Interviewer: The target is a tetratricopeptide repeat-containing protein from Thiohalomonas denitrificans.

Target sequence: MIKPVRRAVFFGLILASLVSGCAMQPPTPATTPQNPAVAELLAAASAETSAGRFPQAIAVLERALRIEPRNPLLWQELARVYLQRGDYRQAEQMAARSNSWVGSNRSLLAENWRIIGAAREQRGDPTGARAAFERAAQLEHL

Starting nanobody, numbered sequentially: QVQLQESGGGLVQPGGSLRLSCAASGTITRLGSMGWYRQAPGKERELVASIYRDGSTSYAESVEGRFTISRDNVKNTLYLQMNSLKPEDTAMYYCRDWVGLSWGQGTQVTVSS

Computed backbone of the complex, before any changes:
Amino acid sequence: MIKPVRRAVFFGLILASLVSGCAMQPPTPATTPQNPAVAELLAAASAETSAGRFPQAIAVLERALRIEPRNPLLWQELARVYLQRGDYRQAEQMAARSNSWVGSNRSLLAENWRIIGAAREQRGDPTGARAAFERAAQLEHL
Amino acid sequence: QVQLQESGGGLVQPGGSLRLSCAASGTITRLGSMGWYRQAPGKERELVASIYRDGSTSYAESVEGRFTISRDNVKNTLYLQMNSLKPEDTAMYYCRDWVGLSWGQGTQVTVSS
């Protein structure tokens, strides 16, 4: 479905919105890695996560984080790995770490709060989960 | 672990109605907090309706009063009833399971005379 947009599995991008060759430019993803090697490692980690190979995904992300330790996309992907593996406290911690580097990017913040909400819900904290989901919704203009 | 399949999109005239479905399958036995999103050509994907585990709901201002999100935990299906459709509602519509972080493949809604 979606291309390398981490949060949104989409499309021909692109219908969306960068400055155009084929079309109006799609909206940019949040923070793109500045180092091409980190971009490749992030893509590899996402593939490992989708395949359920969580130790491999973590190892790849840890290598990427040694290169760009303040890149919020790497921390967010690590949070997803932990969430999918059922390590809900770690997932929440990694999403919070991502938030500390995001700055004002509303899409990244919303996704991190969604991961936090999912982790809290899985841990049996429905009140905390609801608060996190509402925070994400406010960031996405609900 | 959770797979989502949207259906119910189509071409409809302004003022018309559609009901979208999002069937969930896989290892999950109950639906949690979920949302419907849409993406119009050239625009970012946006959240239009949310339903939480306790059954409460929230809506984007642009659809409030016209759209209703609901969930059937016997059928593991999320719904979006869309009434009083406008050309501005034309988009690909996606459901998302926020606990499993799953997306559906999308269903196209086109509102045009």

Designer: All structures and effects here come from structure prediction, with no binding measured.

Interviewer: What does S33R do in the nanobody's CDR1?

Designer: It is far less likely to bind, by the model. Serine hydrogen-bonds to target E121 and rests against target F133, whereas the mutant has no reliable placement. Arginine may be too long for that space.

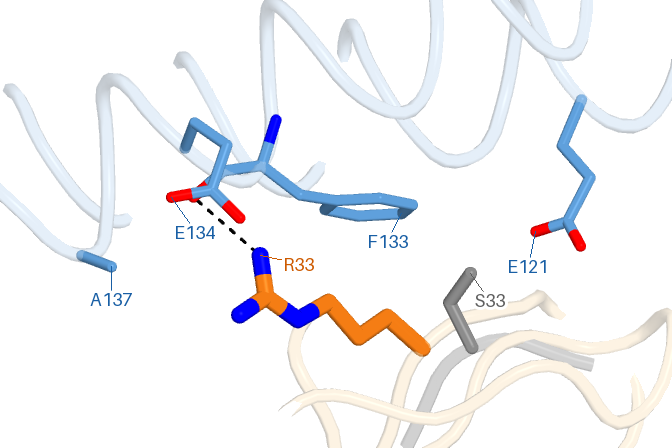
S33R near target E121 and F133, with the old side chain gray, the new one orange and target residues blue. In every panel, a dashed line is a polar contact in that particular model; the text counts only contacts that most of the models share.

Interviewer: And R53K/W98L/L101F, across CDR2 and CDR3?

Designer: The modelled interface deteriorates sharply. Originally, residue 53 touches target E121, residue 98 meets target R114 and F133, and residue 101 meets target R80 and L83. No convincing complex remains, and the blame cannot be assigned to one mutation.

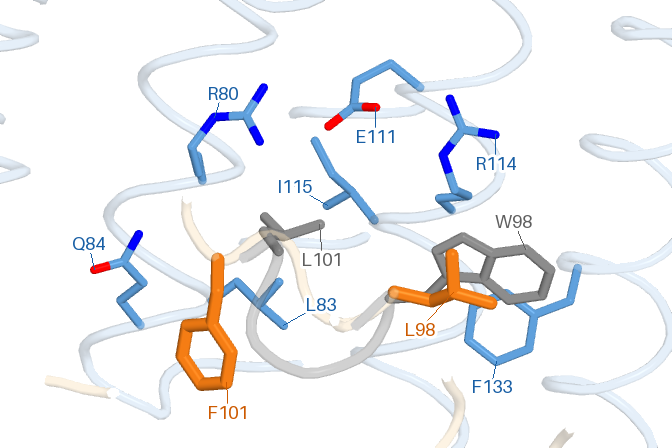
L101F and W98L with target R80, L83, R114 and F133.

Interviewer: What about S56Q/W98L/G100T?

Designer: It comes out ahead in the prediction and becomes the baseline. In CDR2, Q56 lies against target R130, replacing a hydrogen bond. L98 keeps target F133 but loses target R114, and T100 gives up glycine's backbone hydrogen bond to target Q84. The nanobody shifts, adding CDR2 contacts with target P126, R130 and E134 that may outweigh those losses. No single mutation can take the credit.

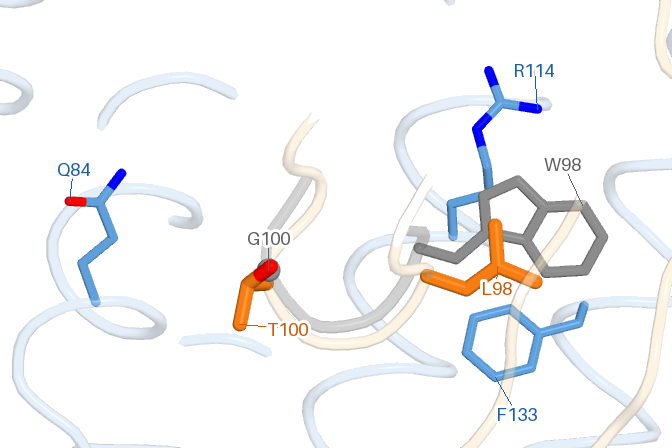
W98L and G100T with target Q84, R114 and F133.

Interviewer: How does S33Y/S58M/L98M compare with that baseline?

Designer: Its predicted effect is negative. Y33 retains target F133 but loses the hydrogen bonding to target E121. M58 in CDR2 reaches target A137, while M98 trades target F133 for R114. Binder Y52 also leaves target E134, so several losses could contribute.

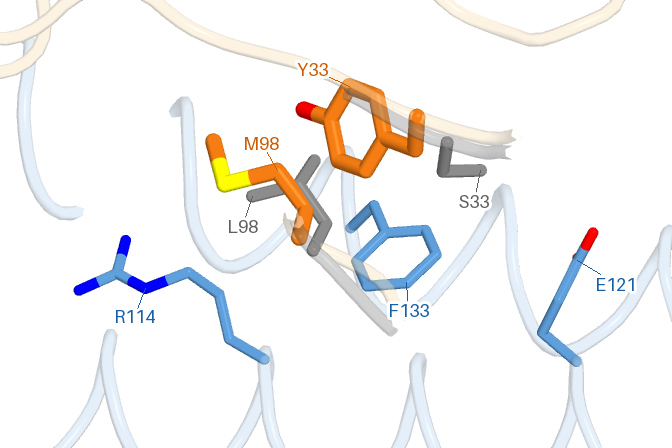
L98M and S33Y with target R114, E121 and F133.

Interviewer: What happens with Y52D in CDR2?

Designer: It is expected to hurt badly. Tyrosine lies against target R130, F133 and E134, and with aspartate the model cannot settle on a pose. The mutation removes a broad ring and probably puts negative charge near that glutamate.

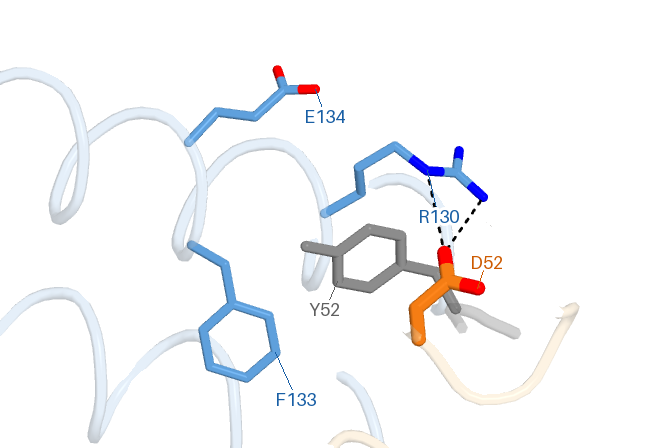
Y52D with target R130, F133 and E134.

Interviewer: And S58P?

Designer: It comes out behind in the prediction. Serine only grazes target E134 and L142, and proline grazes just the former. The pose moves and binder Y52 gains a hydrogen bond to target E134, so contacts explain little. Proline may strain the backbone.

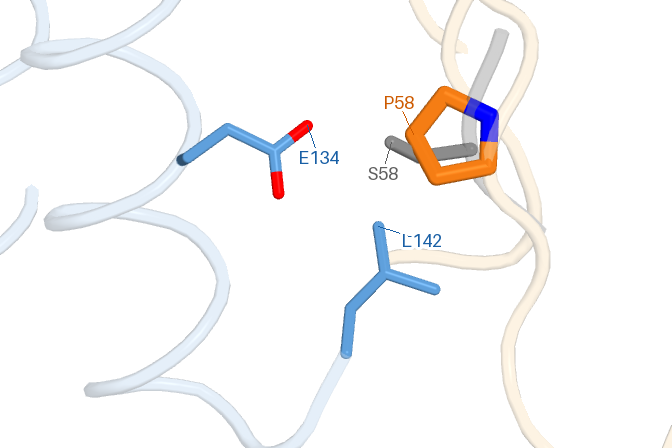
S58P with target E134 and L142.

Interviewer: What does S33L do?

Designer: The predicted effect is strongly negative. Serine's hydrogen bonding to target E121 and contact with target F133 give way to an uncertain pose. Arginine, tyrosine and leucine together suggest that bulk is unwelcome here, although tyrosine came with other mutations.

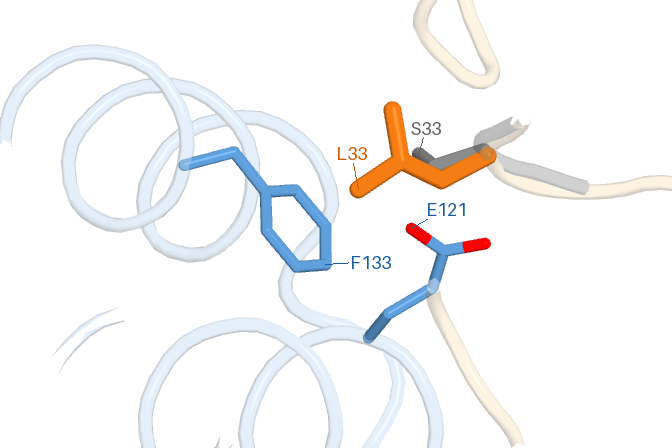
S33L laid onto the earlier design's pose, with target E121 and F133.

Interviewer: How about Y52S?

Designer: This mutant is much less likely to bind, by the model. Without the ring against target R130, F133 and E134, there is again no dependable pose. Serine is uncharged, so lost aromatic packing is the likelier explanation for both replacements.

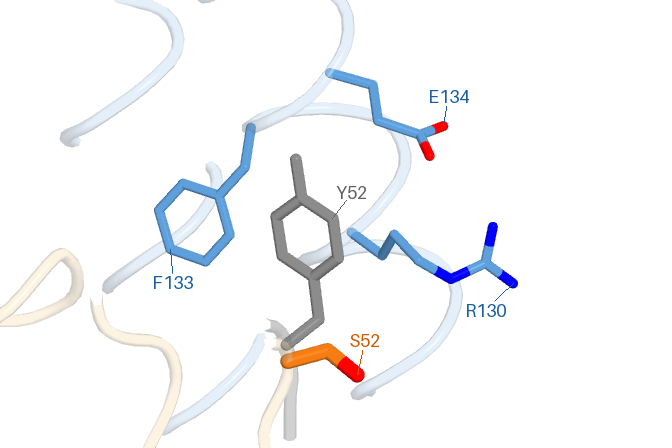
Y52S laid onto the earlier design's pose, with target R130, F133 and E134.

Interviewer: And V99H in CDR3?

Designer: The modelled interface deteriorates severely. Valine sits against target E121 and Q122, while histidine keeps only the latter. The nanobody shifts, and a new contact between binder L101 and target I115 does not compensate. A compact, nonpolar side chain may fit better.

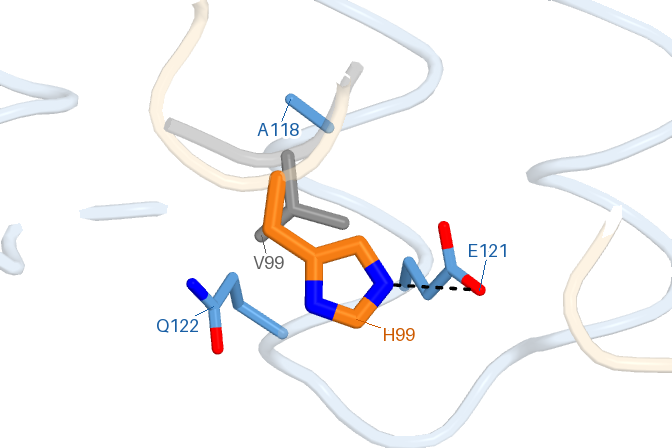
V99H with target A118, E121 and Q122.

Interviewer: What about R96K, in the same loop?

Designer: The prediction is essentially unchanged, so the baseline keeps arginine. That residue forms a salt bridge with target E111 while sitting near the like charges of target R80 and R114. Lysine loses the bridge but also the proximity to target R80, and these may offset each other.

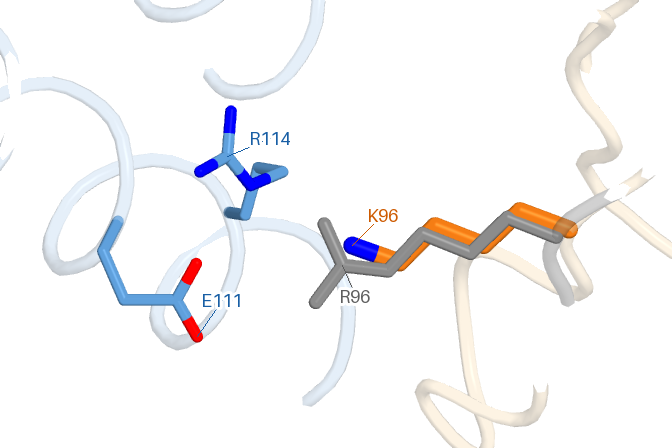
R96K with target E111 and R114.

Interviewer: And D54Q in CDR2?

Designer: It comes out about level in the prediction and is not kept. Aspartate contacts target R130 and forms a salt bridge with it, while glutamine leans on target P126 instead. That charge pair appears replaceable.

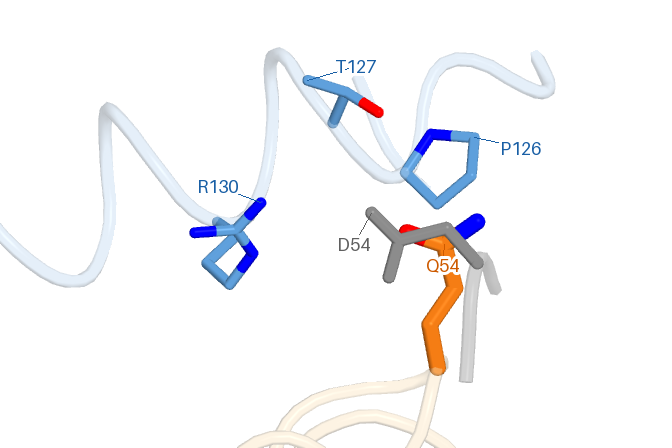
D54Q with target P126, T127 and R130.

Interviewer: What does G32L do in CDR1?

Designer: It is expected to help, and it joins the baseline. Both residues merely brush target E121, so the benefit may be indirect. As the pose shifts, binder R53 forms a salt bridge with target E121, binder V99 gains a backbone hydrogen bond to target Q122, and framework A60 meets target L142. Binder S33 loses its hydrogen bonding to target E121, which suggests its size matters more than that bonding.

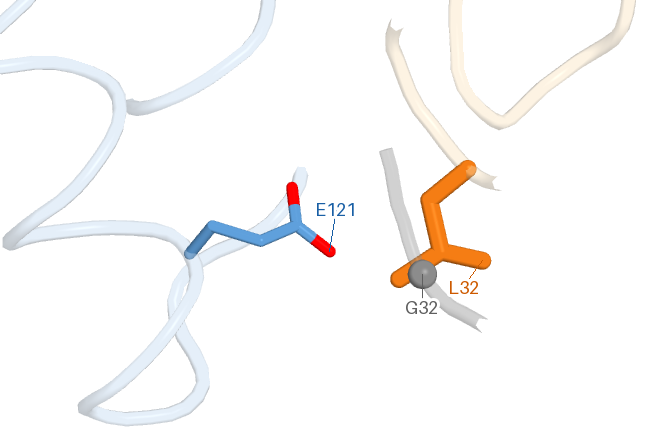
G32L with target E121.

Interviewer: How does R96N fare?

Designer: It falls far behind in the prediction. Asparagine loses the salt bridge to target E111 and scarcely reaches target R114. Binder R53's bridge to target E121 also goes, as do framework contacts with target L142. Since lysine was tolerated without bridging to target E111, length or positive charge may matter more than that particular pair.

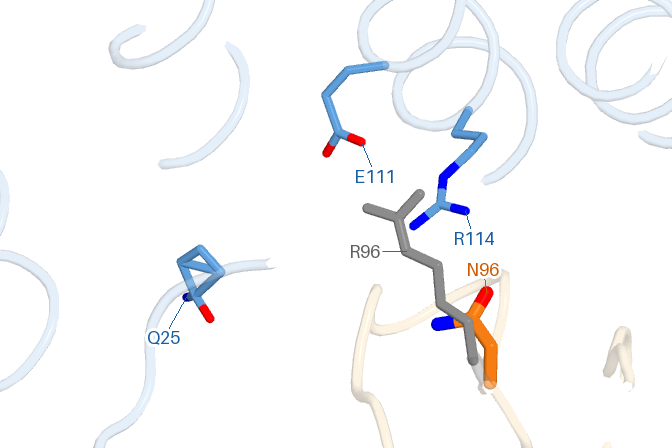
R96N with target Q25, E111 and R114.

Interviewer: And L98H?

Designer: The modelled interface improves, making this the baseline. Leucine touches target F133, while histidine reaches both that ring and target R114. Binder D54 gains packing against target R130 as binder Q56 loses it, and binder L101 leaves target A118. A flat ring plausibly suits the space between arginine and phenylalanine, which the original tryptophan also spanned.

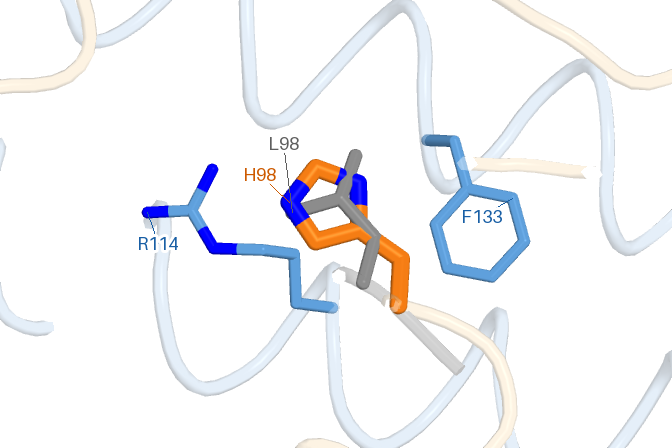
L98H with target R114 and F133.

Interviewer: What about S50R/R53S/R96N?

Designer: Binding is far less likely, by the model, and no trustworthy pose emerges. In the baseline, S50 in CDR2 only skims target A137 and L142, binder R53 pairs with target E121 and touches target P126, and binder R96 pairs with target E111. R96N was already very damaging alone, so the other mutations' effects are unclear.

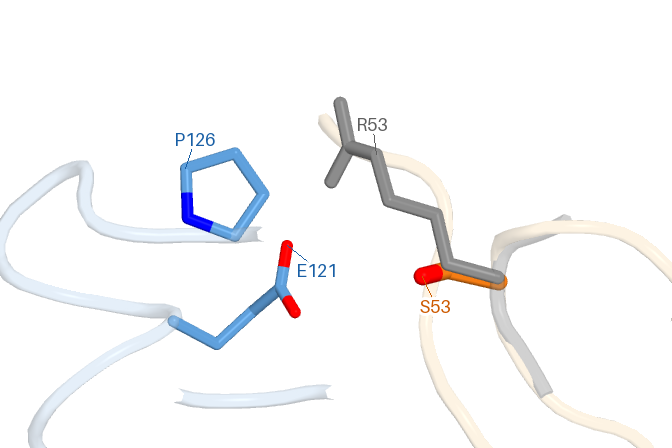
R53S laid onto the earlier design's pose, with target E121 and P126.

Interviewer: And H98T?

Designer: It is expected to hurt greatly. Histidine lies against target R114 and F133, while the threonine mutant cannot be placed with confidence. Leucine supported a pose without a ring, so threonine may simply be too short.

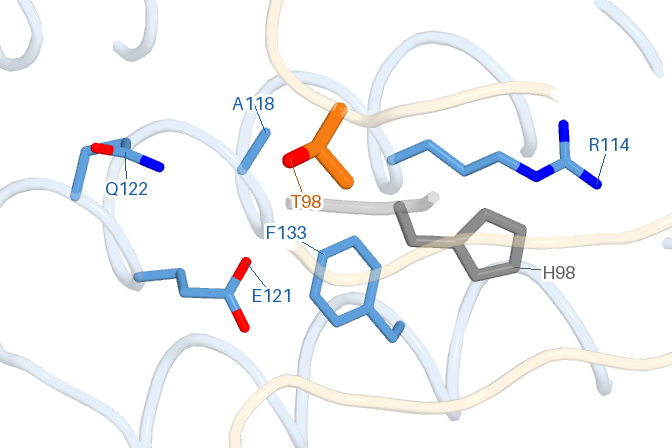
H98T with target R114, A118, E121, Q122 and F133.

Interviewer: Which design is best overall?

Designer: The one carrying G32L/S56Q/W98H/G100T, which comes out far ahead of the start in the prediction and has a confidently modelled interface.

Final sequence: QVQLQESGGGLVQPGGSLRLSCAASGTITRLLSMGWYRQAPGKERELVASIYRDGQTSYAESVEGRFTISRDNVKNTLYLQMNSLKPEDTAMYYCRDHVTLSWGQGTQVTVSS

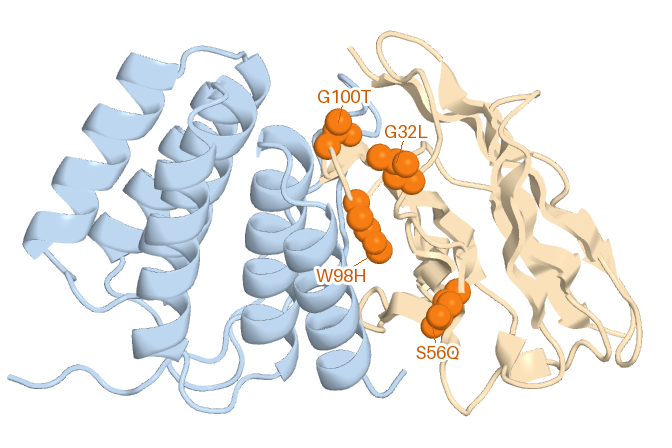
The whole final complex, with the target pale blue, the binder pale orange and side chains that differ from the start as orange spheres.

Interviewer: So what does this target want from a binder?

Designer: The predictions favor surrounding target F133 with a small residue at binder position 33, tyrosine at 52 and histidine at 98, which also reaches target R114. They favor compact valine at 99 against target E121 and Q122, a long, positive side chain at 96 near target E111, and leucine over glycine at 32, beside target E121.

In the final model, binder R53 pairs with target E121, and binder L101 lies against target L83, R114 and I115, though neither position was mutated alone. Binder D54 and Q56 hold target R130, with glutamine also tolerated at 54. Framework Y37, E44 and L47 meet target R114, F11 and L142, respectively.

The predictions disfavor bulk at binder position 33, losing the ring at 52, proline at 58, asparagine at 96, threonine at 98 and histidine at 99.